The site on this rubredoxin-like domain-containing protein asks a binder to manage two kinds of chemistry. One part is a helical face where a tryptophan and aliphatic side chains lie beside charged lysines, and the other is a stretch of strand and loop offering tyrosines, prolines and backbone polar groups. Our binder is a helical minibinder of 65 residues. All structures and outcomes here are computed rather than measured, and real binding may differ.

Target sequence: MNEYKLYKCQICGDPYLGDDAPINCPYCGAKKHYFVDAHDYVNKFEQENNFSREEQDNFKAALDIEIGNASFYKAAAESSAEDIHKWLFKALMKVESEHASIFSKHLKIIKPALFDVEASTDGEVNLQESHRREQIAIESYREFAEAATSPRAREVFSALVEIENDHLGLED

Starting binder: ESRLDRIIRAIARIHGPKYLEVNSALRRAAEALERGEPVSDDDKADVILFLMAHPDVLARAEREL

The two are predicted to dock like this:
């Protein structure tokens, strides 16, 4: 008898109901191995993480990157001429906004508002800018993961490297 | 009818109604298409998020269009 189970993503905390965990989290994009049965979920936003000053500064830098990328994707969704680009960039905006929430929760602050950014009406130009922004995010998060001394900071930054790398494959 | 609409219909056909019940973005989109209504831009984006989370489901739907 098939039963659907409730899973939770250890990166973003969001629930998923299904017969198995998804390959990627539909909210933050984290890989399948970050999902646990909801009964085994540990709320790592409320645990004692003991973030260093450097880790806190890196969370602030990451938050700025995520808000900037979400702001760009919002503008790209509004400006791109083709519907498929509009839908894609709206989806990417939602993912980057979820990443900003992760960092805001760890910093114990209200998530900053998105801001105005200029984007092209040509969705292919916007994909190129997306690629550039994702590469900067990957390099930053790789460095932050290497610098991390707490398990949670290393886990979050490592997960986001994988997620942003997946975004580089979005070309059509 | 968009390529994304055709993919939504294929997923509904391949996986059936129980699958749609637990994947609400797909359910809302498939129900709109069943009624002959356009899928909203918000629901289109949510379906794309689902497909990004399930590349295997996307790949099969594309083969069976």
């Amino acid at each position: 008898m098939n039963e659907y189970k409730l899973y939770k993503c250890q990166i973003c905390g969001d629930p998923y109901l299904g017969d198995d965990a998804p390959i990627n989290c539909p909210y933050c994009g984290a890989k399948k191995h970050y999902f646990v049965d909801a009964h085994d979920y540990v709320n790592k936003f409320e645990q004692e993480n003991n973030f260093s000053r450097e880790e806190q500064d890196n969370f602030k830098a990451a938050l700025d990157i995520e808000i900037g990328n979400a702001s760009f994707y919002k503008a790209a969704a509004e400006s791109s001429a083709e519907d498929i680009h509009k839908w894609l960039f709206k989806a990417l905006m939602k993912v980057e906004s979820e990443h900003a929430s992760i960092f805001s929760k760890h910093l114990k602050i209200i998530k900053p508002a998105l801001f105005d950014v200029e984007a092209s009406t040509d969705g292919e130009v916007n994909l190129q800018e997306s690629h550039r922004r994702e590469q900067i995010a990957i390099e930053s998060y790789r460095e932050f993961a290497e610098a991390a001394t707490s398990p949670r900071a290393r886990e979050v930054f490592s997960a986001l490297v994988e997620i942003e790398n997946d975004h580089l494959g979005l070309e059509d | 009818e968009s390529r994304l609409d055709r993919i939504i219909r294929a997923i509904a056909r391949i996986h059936g109604p129980k699958y749609l019940e637990v994947n609400s973005a797909l359910r809302r989109a498939a129900e709109a298409l069943e009624r002959g209504e356009p899928v909203s831009d918000d629901d289109k984006a949510d379906v794309i998020l689902f497909l990004m989370a399930h590349p295997d489901v996307l790949a099969r739907a594309e083969r069976e269009l």

In the starting model, binder helix 4 lies along target W87, L88, K90, A91 and K94. Its end and the residues just beyond meet the target loop from P22 to P26, while helix 2 reaches target Y4 and L17. Each mutant is compared with the reference, the best design up to that point.

## Position 58, leucine to lysine

If the binder carries L58K, it is predicted to bind much more strongly. Neither side chain at this helix 5 position holds a steady contact with the target, and the gain appears elsewhere, with binder M52 settling against target L170. Replacing a greasy residue with a charged one may shift how this end of the binder sits, but the contacts do not explain so large an effect. This mutant becomes the reference.

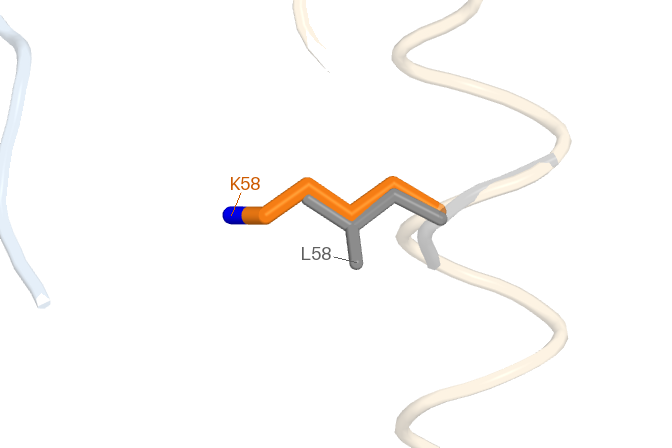
L58K, with the old side chain in gray and the new one in orange; target residues are blue in the close-ups, though none is near enough to appear here. Throughout, dashed lines are the polar contacts of just the one model drawn; the text follows the consensus of the predictions, so the two can differ.

## Position 41, aspartate to asparagine

D41N yields a binder predicted to be about equivalent to the reference. On helix 4, both residues hydrogen-bond to target W87 and rest against it. The amide preserves the shape and can still accept a hydrogen bond, so the negative charge looks dispensable. The reference keeps D41.

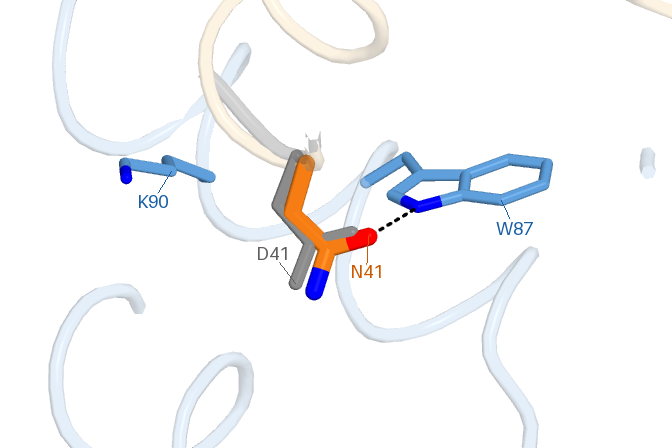
D41N with target W87 and K90.

## Position 53, alanine to glutamate

A53E seems to hurt predicted binding badly. Binder A53, at the end of helix 4, makes backbone-to-backbone hydrogen bonds with target I23 and N24 and sets its methyl against P26. With glutamate, the model cannot place the binder reliably. Backbone pairing needs a close approach, which a long, charged side chain probably obstructs.

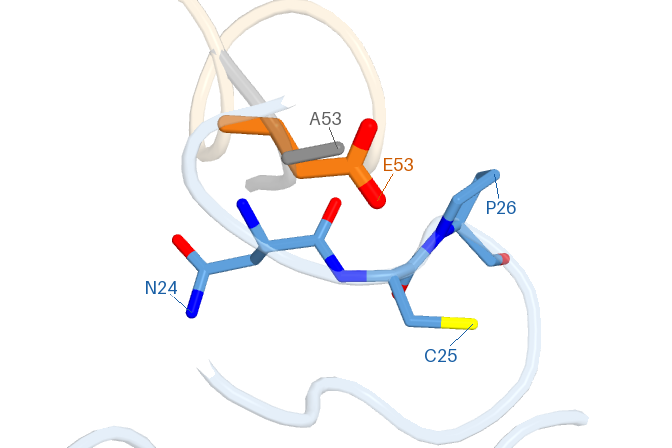
A53E with target N24, C25 and P26.

## Position 45, alanine to leucine

The modelled interface after A45L is far less stable. Binder A45 sits on helix 4 against target K90 and A91, and the leucine mutant has no dependable docking arrangement. An alanine facing an alanine lets two helices lie close, and I suspect the larger side chain wedges them apart.

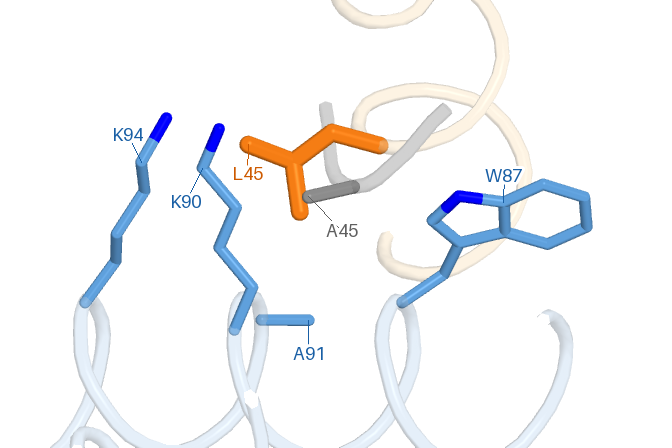
A45L with target W87, K90, A91 and K94.

## Position 49, leucine to aspartate

With L49D, predicted affinity is severely compromised. Binder L49, a turn further along helix 4, lies against target A91 and K94, and with aspartate the binder's placement becomes uncertain. The nearby lysine might look like a partner for an acid, but much of a lysine is hydrocarbon, and the leucine probably suits that stem and the neighbouring alanine.

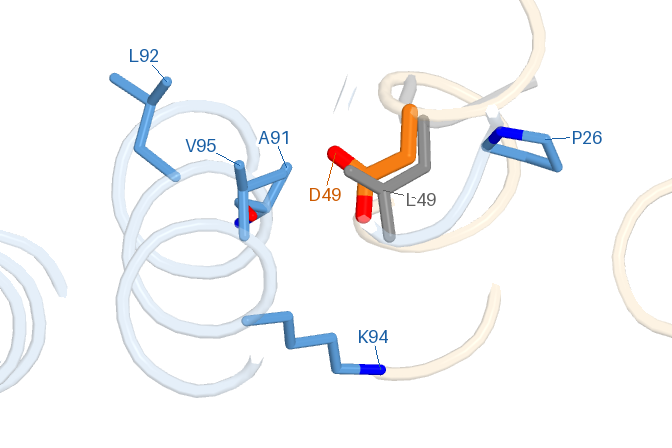
L49D, laid onto the earlier design's pose, with target P26, A91, L92, K94 and V95.

## Position 49, leucine to glutamine

If the binder carries L49Q, it is expected to bind much less strongly. Again no trustworthy complex replaces the one in which leucine meets target A91 and K94. Glutamine is neutral, so charge alone cannot account for the aspartate result; both substitutions put polar atoms where there was hydrocarbon.

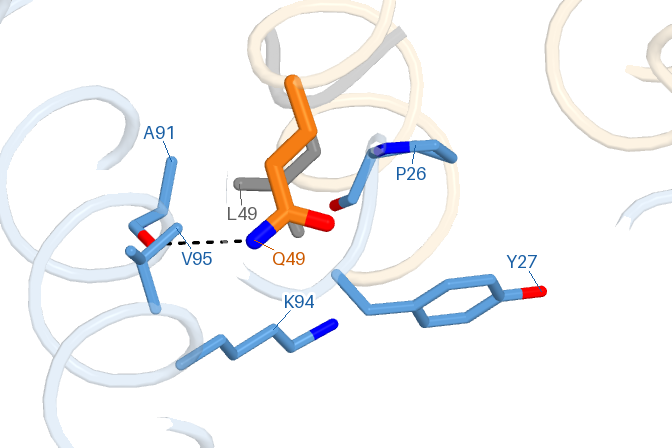
L49Q with target P26, Y27, A91, K94 and V95.

## Position 49, leucine to tyrosine

L49Y yields a far looser binder in the prediction, with no well-defined position on the target. Tyrosine offers plenty of nonpolar surface, but its rigid ring may not fit where leucine meets target A91 and K94. Its hydroxyl could be a further liability.

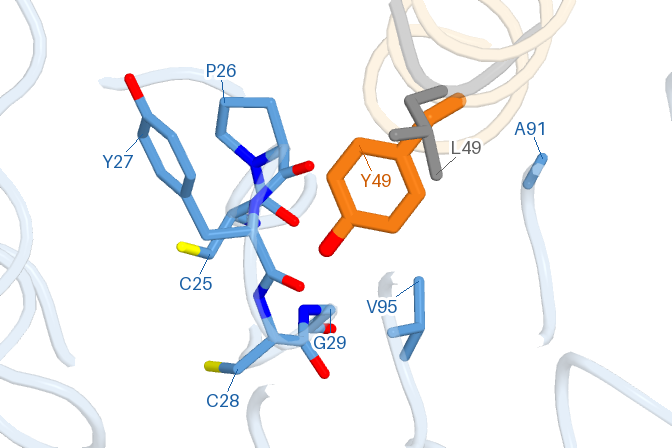
L49Y, laid onto the earlier design's pose, with target C25 through G29, A91 and V95.

## Position 49, leucine to phenylalanine

L49F seems to do great harm to predicted binding, and the docking is again unresolved. Removing the hydroxyl therefore rescues nothing. Taken together, the mutants at this position suggest that the surface at target A91 and K94 needs both the nonpolar character and the size and shape of leucine. L49 stays.

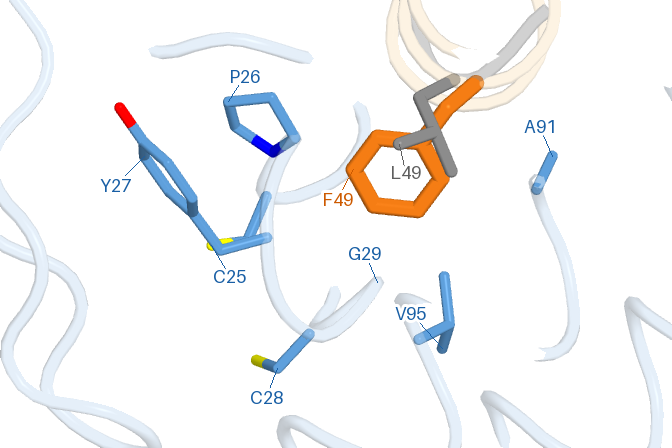
L49F with target C25 through G29, A91 and V95.

## Position 18, lysine to leucine

The interface after K18L is computed to be less stable. On helix 2, lysine and leucine alike only graze target Y4, so the contacts leave the loss unexplained. Possibly a charged residue suits this peripheral position better than a hydrophobic one with little to bury itself against.

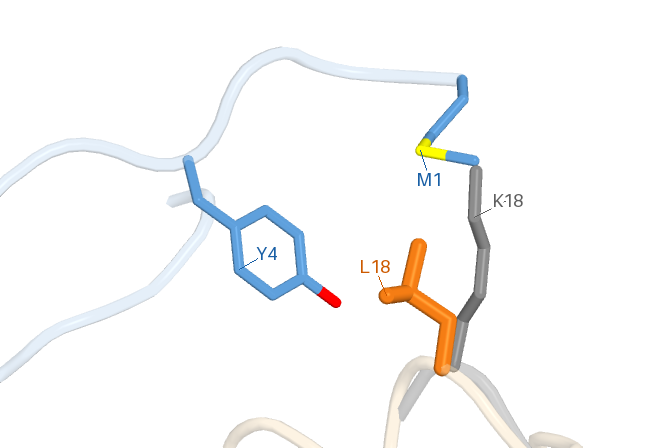
K18L with target M1 and Y4.

## Position 53, alanine to leucine

For A53L, predicted affinity falls steeply. The alanine's backbone pairing with target I23 and N24 and its contact with P26 give way to a complex the model cannot settle on. Since uncharged leucine fares as poorly as glutamate, bulk is the likely common problem.

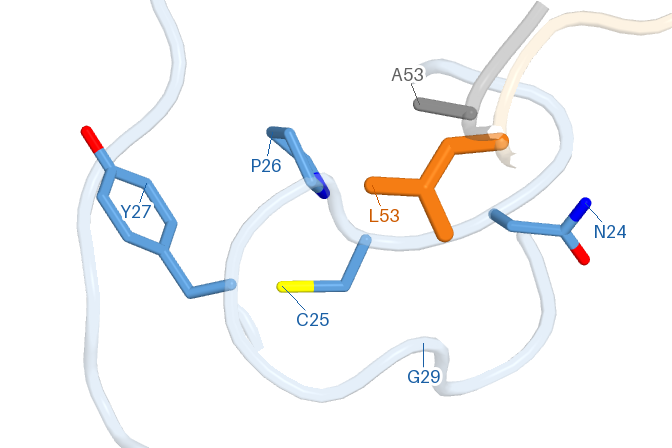
A53L, laid onto the earlier design's pose, with target N24, C25, P26, Y27 and G29.

## Position 19, tyrosine to leucine

If Y19L is introduced, the binder is predicted to hold the target less strongly. Either residue on helix 2 makes only glancing contact with target Y4. The losses are remote: binder A53 gives up its backbone bond to target N24, and binder D56 leaves target I23. The tyrosine may help position the binder's own helices, though that is an inference.

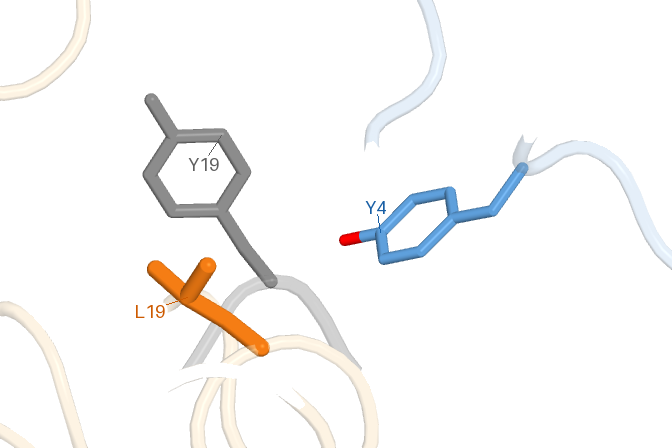
Y19L with target Y4.

## Position 52, methionine to leucine

M52L yields a much looser binder in the model, conservative as it looks. Binder M52, late in helix 4, touches target L170 and makes a backbone hydrogen bond to N24. Leucine keeps the L170 contact but loses the hydrogen bond, and binder D56 comes away from target I23. The flexible, unbranched methionine probably reaches L170 while letting the backbone meet the loop, which branched leucine may not allow.

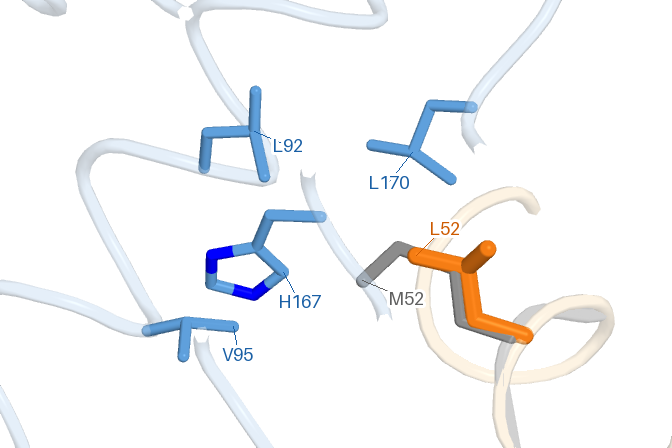
M52L with target L92, V95, H167 and L170.

## Position 42, aspartate to serine

D42S seems to hurt predicted binding. In the reference, binder D42 on helix 4 forms salt bridges with target K90 and K94, whereas serine offers just a hydrogen bond to K94. Other contacts shift: binder V22, A45 and L49 pick up target L17, K94 and V95 respectively, while binder I48 loses target L88, and binder A53 loses P26 and its backbone bond to N24. The new packing apparently cannot make up for the lost charge pairing and loop contacts.

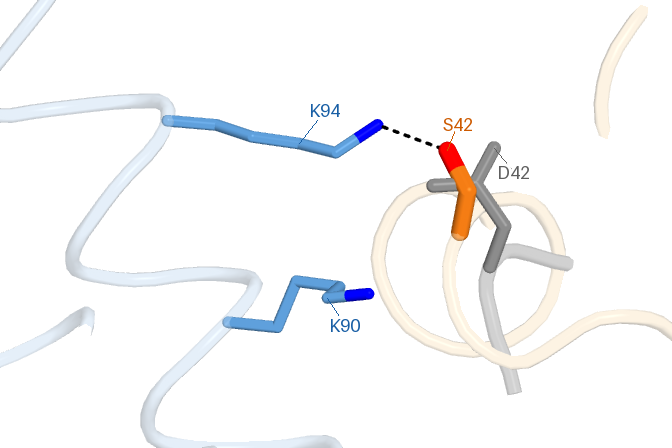
D42S with target K90 and K94.

## Position 44, lysine to tyrosine

The interface after K44Y is predicted to be more stable. Both residues lie against target W87 from helix 4, so the partner is unchanged. An aromatic ring presents a broader, more rigid surface to the indole than a lysine chain does, which plausibly accounts for the gain. Y44 joins K58 in the new reference.

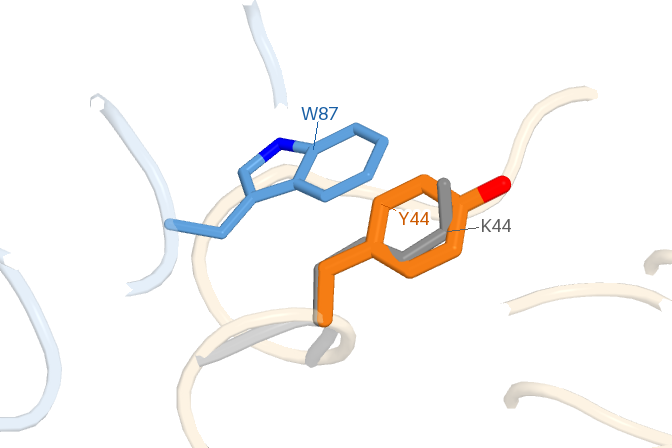
K44Y with target W87.

## Position 53, leucine on the Y44 background

With A53L made in this reference, expected affinity is severely compromised. The leucine merely brushes target N24 and D166, and the backbone pairing with I23 and N24 is gone, along with the P26 contact. Binder A45 gains target W87, but binder V22 loses target Y4, D42 its salt bridge to K94, and I48 its contact with A91. This looks like a whole binder displaced by extra bulk at one tight spot.

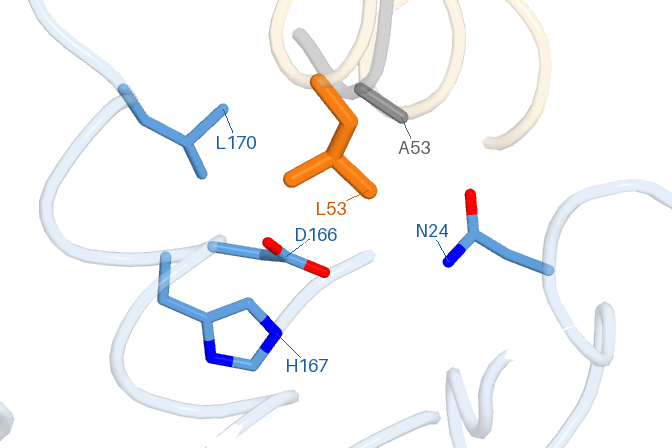
A53L, with the old binder laid onto the new pose, and target N24, D166, H167 and L170.

## Position 46, aspartate to glutamate

If the binder carries D46E, it is predicted to bind about as strongly as the reference. Either acid on helix 4 forms a salt bridge with target K94, although in the mutant binder D42 loses its own bridge to that lysine. A flexible lysine can presumably accommodate either length. The reference keeps D46.

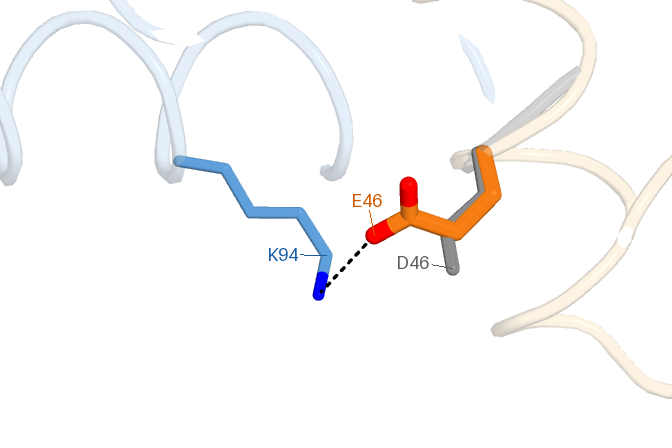
D46E with target K94.

## Position 22, valine to threonine

V22T yields a tighter binder in the prediction. In the reference, this helix 2 valine touches target Y4, and threonine, similar in shape but with a hydroxyl replacing a methyl, touches both Y4 and L17. Polar contacts appear elsewhere: binder K18 pairs with target D19, binder E21 hydrogen-bonds to target Y4, and binder K58 pairs with target D172, while binder H54 loses its packing against target Y16. The benefit may come from a small reseating of the binder, since the hydroxyl shows no hydrogen bond to the target. T22 is carried forward.

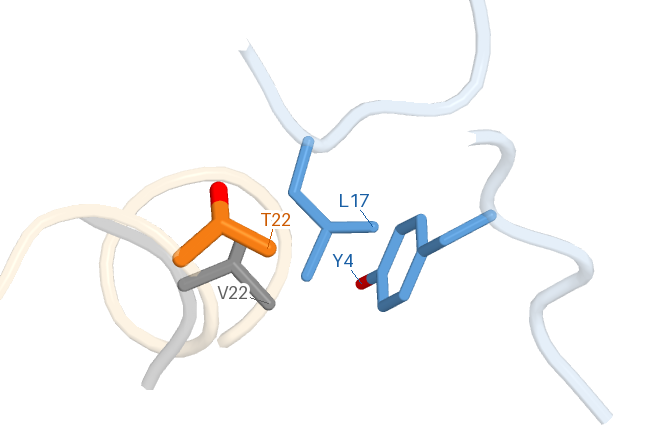
V22T with target Y4 and L17.

## Position 53, alanine to glycine

A53G seems to hurt predicted binding, though less drastically than the larger replacements. Glycine keeps the backbone bonds to target I23 and N24 but has no methyl for P26. Binder M52 also loses its backbone bond to N24, while binder H54 regains its packing against target Y16. Alanine appears small enough to permit the pairing yet large enough to touch the proline, and it favors a helix more than glycine does. A53 stays.

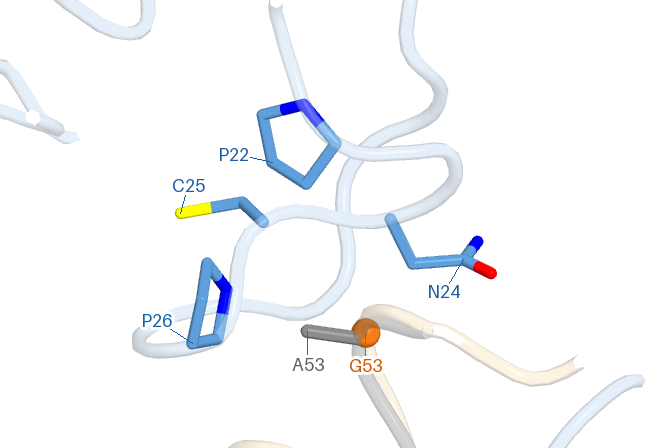
A53G with target P22, N24, C25 and P26.

## What the target asks of a binder

The best design combines L58K, K44Y and V22T. It is predicted to bind far better than the start, and its interface is modelled with confidence.

Final binder: ESRLDRIIRAIARIHGPKYLETNSALRRAAEALERGEPVSDDDYADVILFLMAHPDVKARAEREL

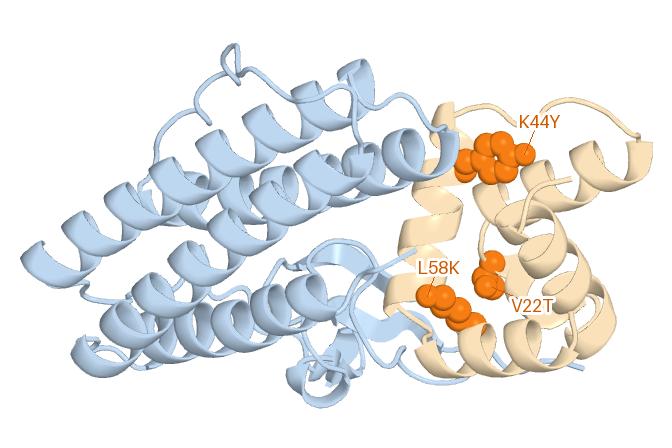
The final complex, with the target in pale blue, the binder in pale orange and the side chains that differ from the start as orange spheres.

The predictions favor a closely fitted helix 4, with alanine at binder 45 against target K90 and A91, leucine at 49 against A91 and K94, and methionine at 52 against L170. Alanine at 53 suits the backbone pairing with target I23 and N24 while covering P26. Around target W87, tyrosine is preferred to lysine at binder 44, and aspartate or asparagine serves at 41; binder L4 and I48 also contribute there but are untested. Target K90 and K94 are best met by acids, with aspartate at binder 42 and either acid at 46.

At the edges, the models favor threonine at binder 22, lysine at 18 and 58 within reach of target D19 and D172, and tyrosine retained at 19. Binder E62 remains near the like-charged target D172, a possible repulsion that no mutant tests. The predictions argue against added bulk at 45 or 53, glycine at 53, polar or aromatic residues at 49, serine at 42, and leucine at 18, 19 or 52.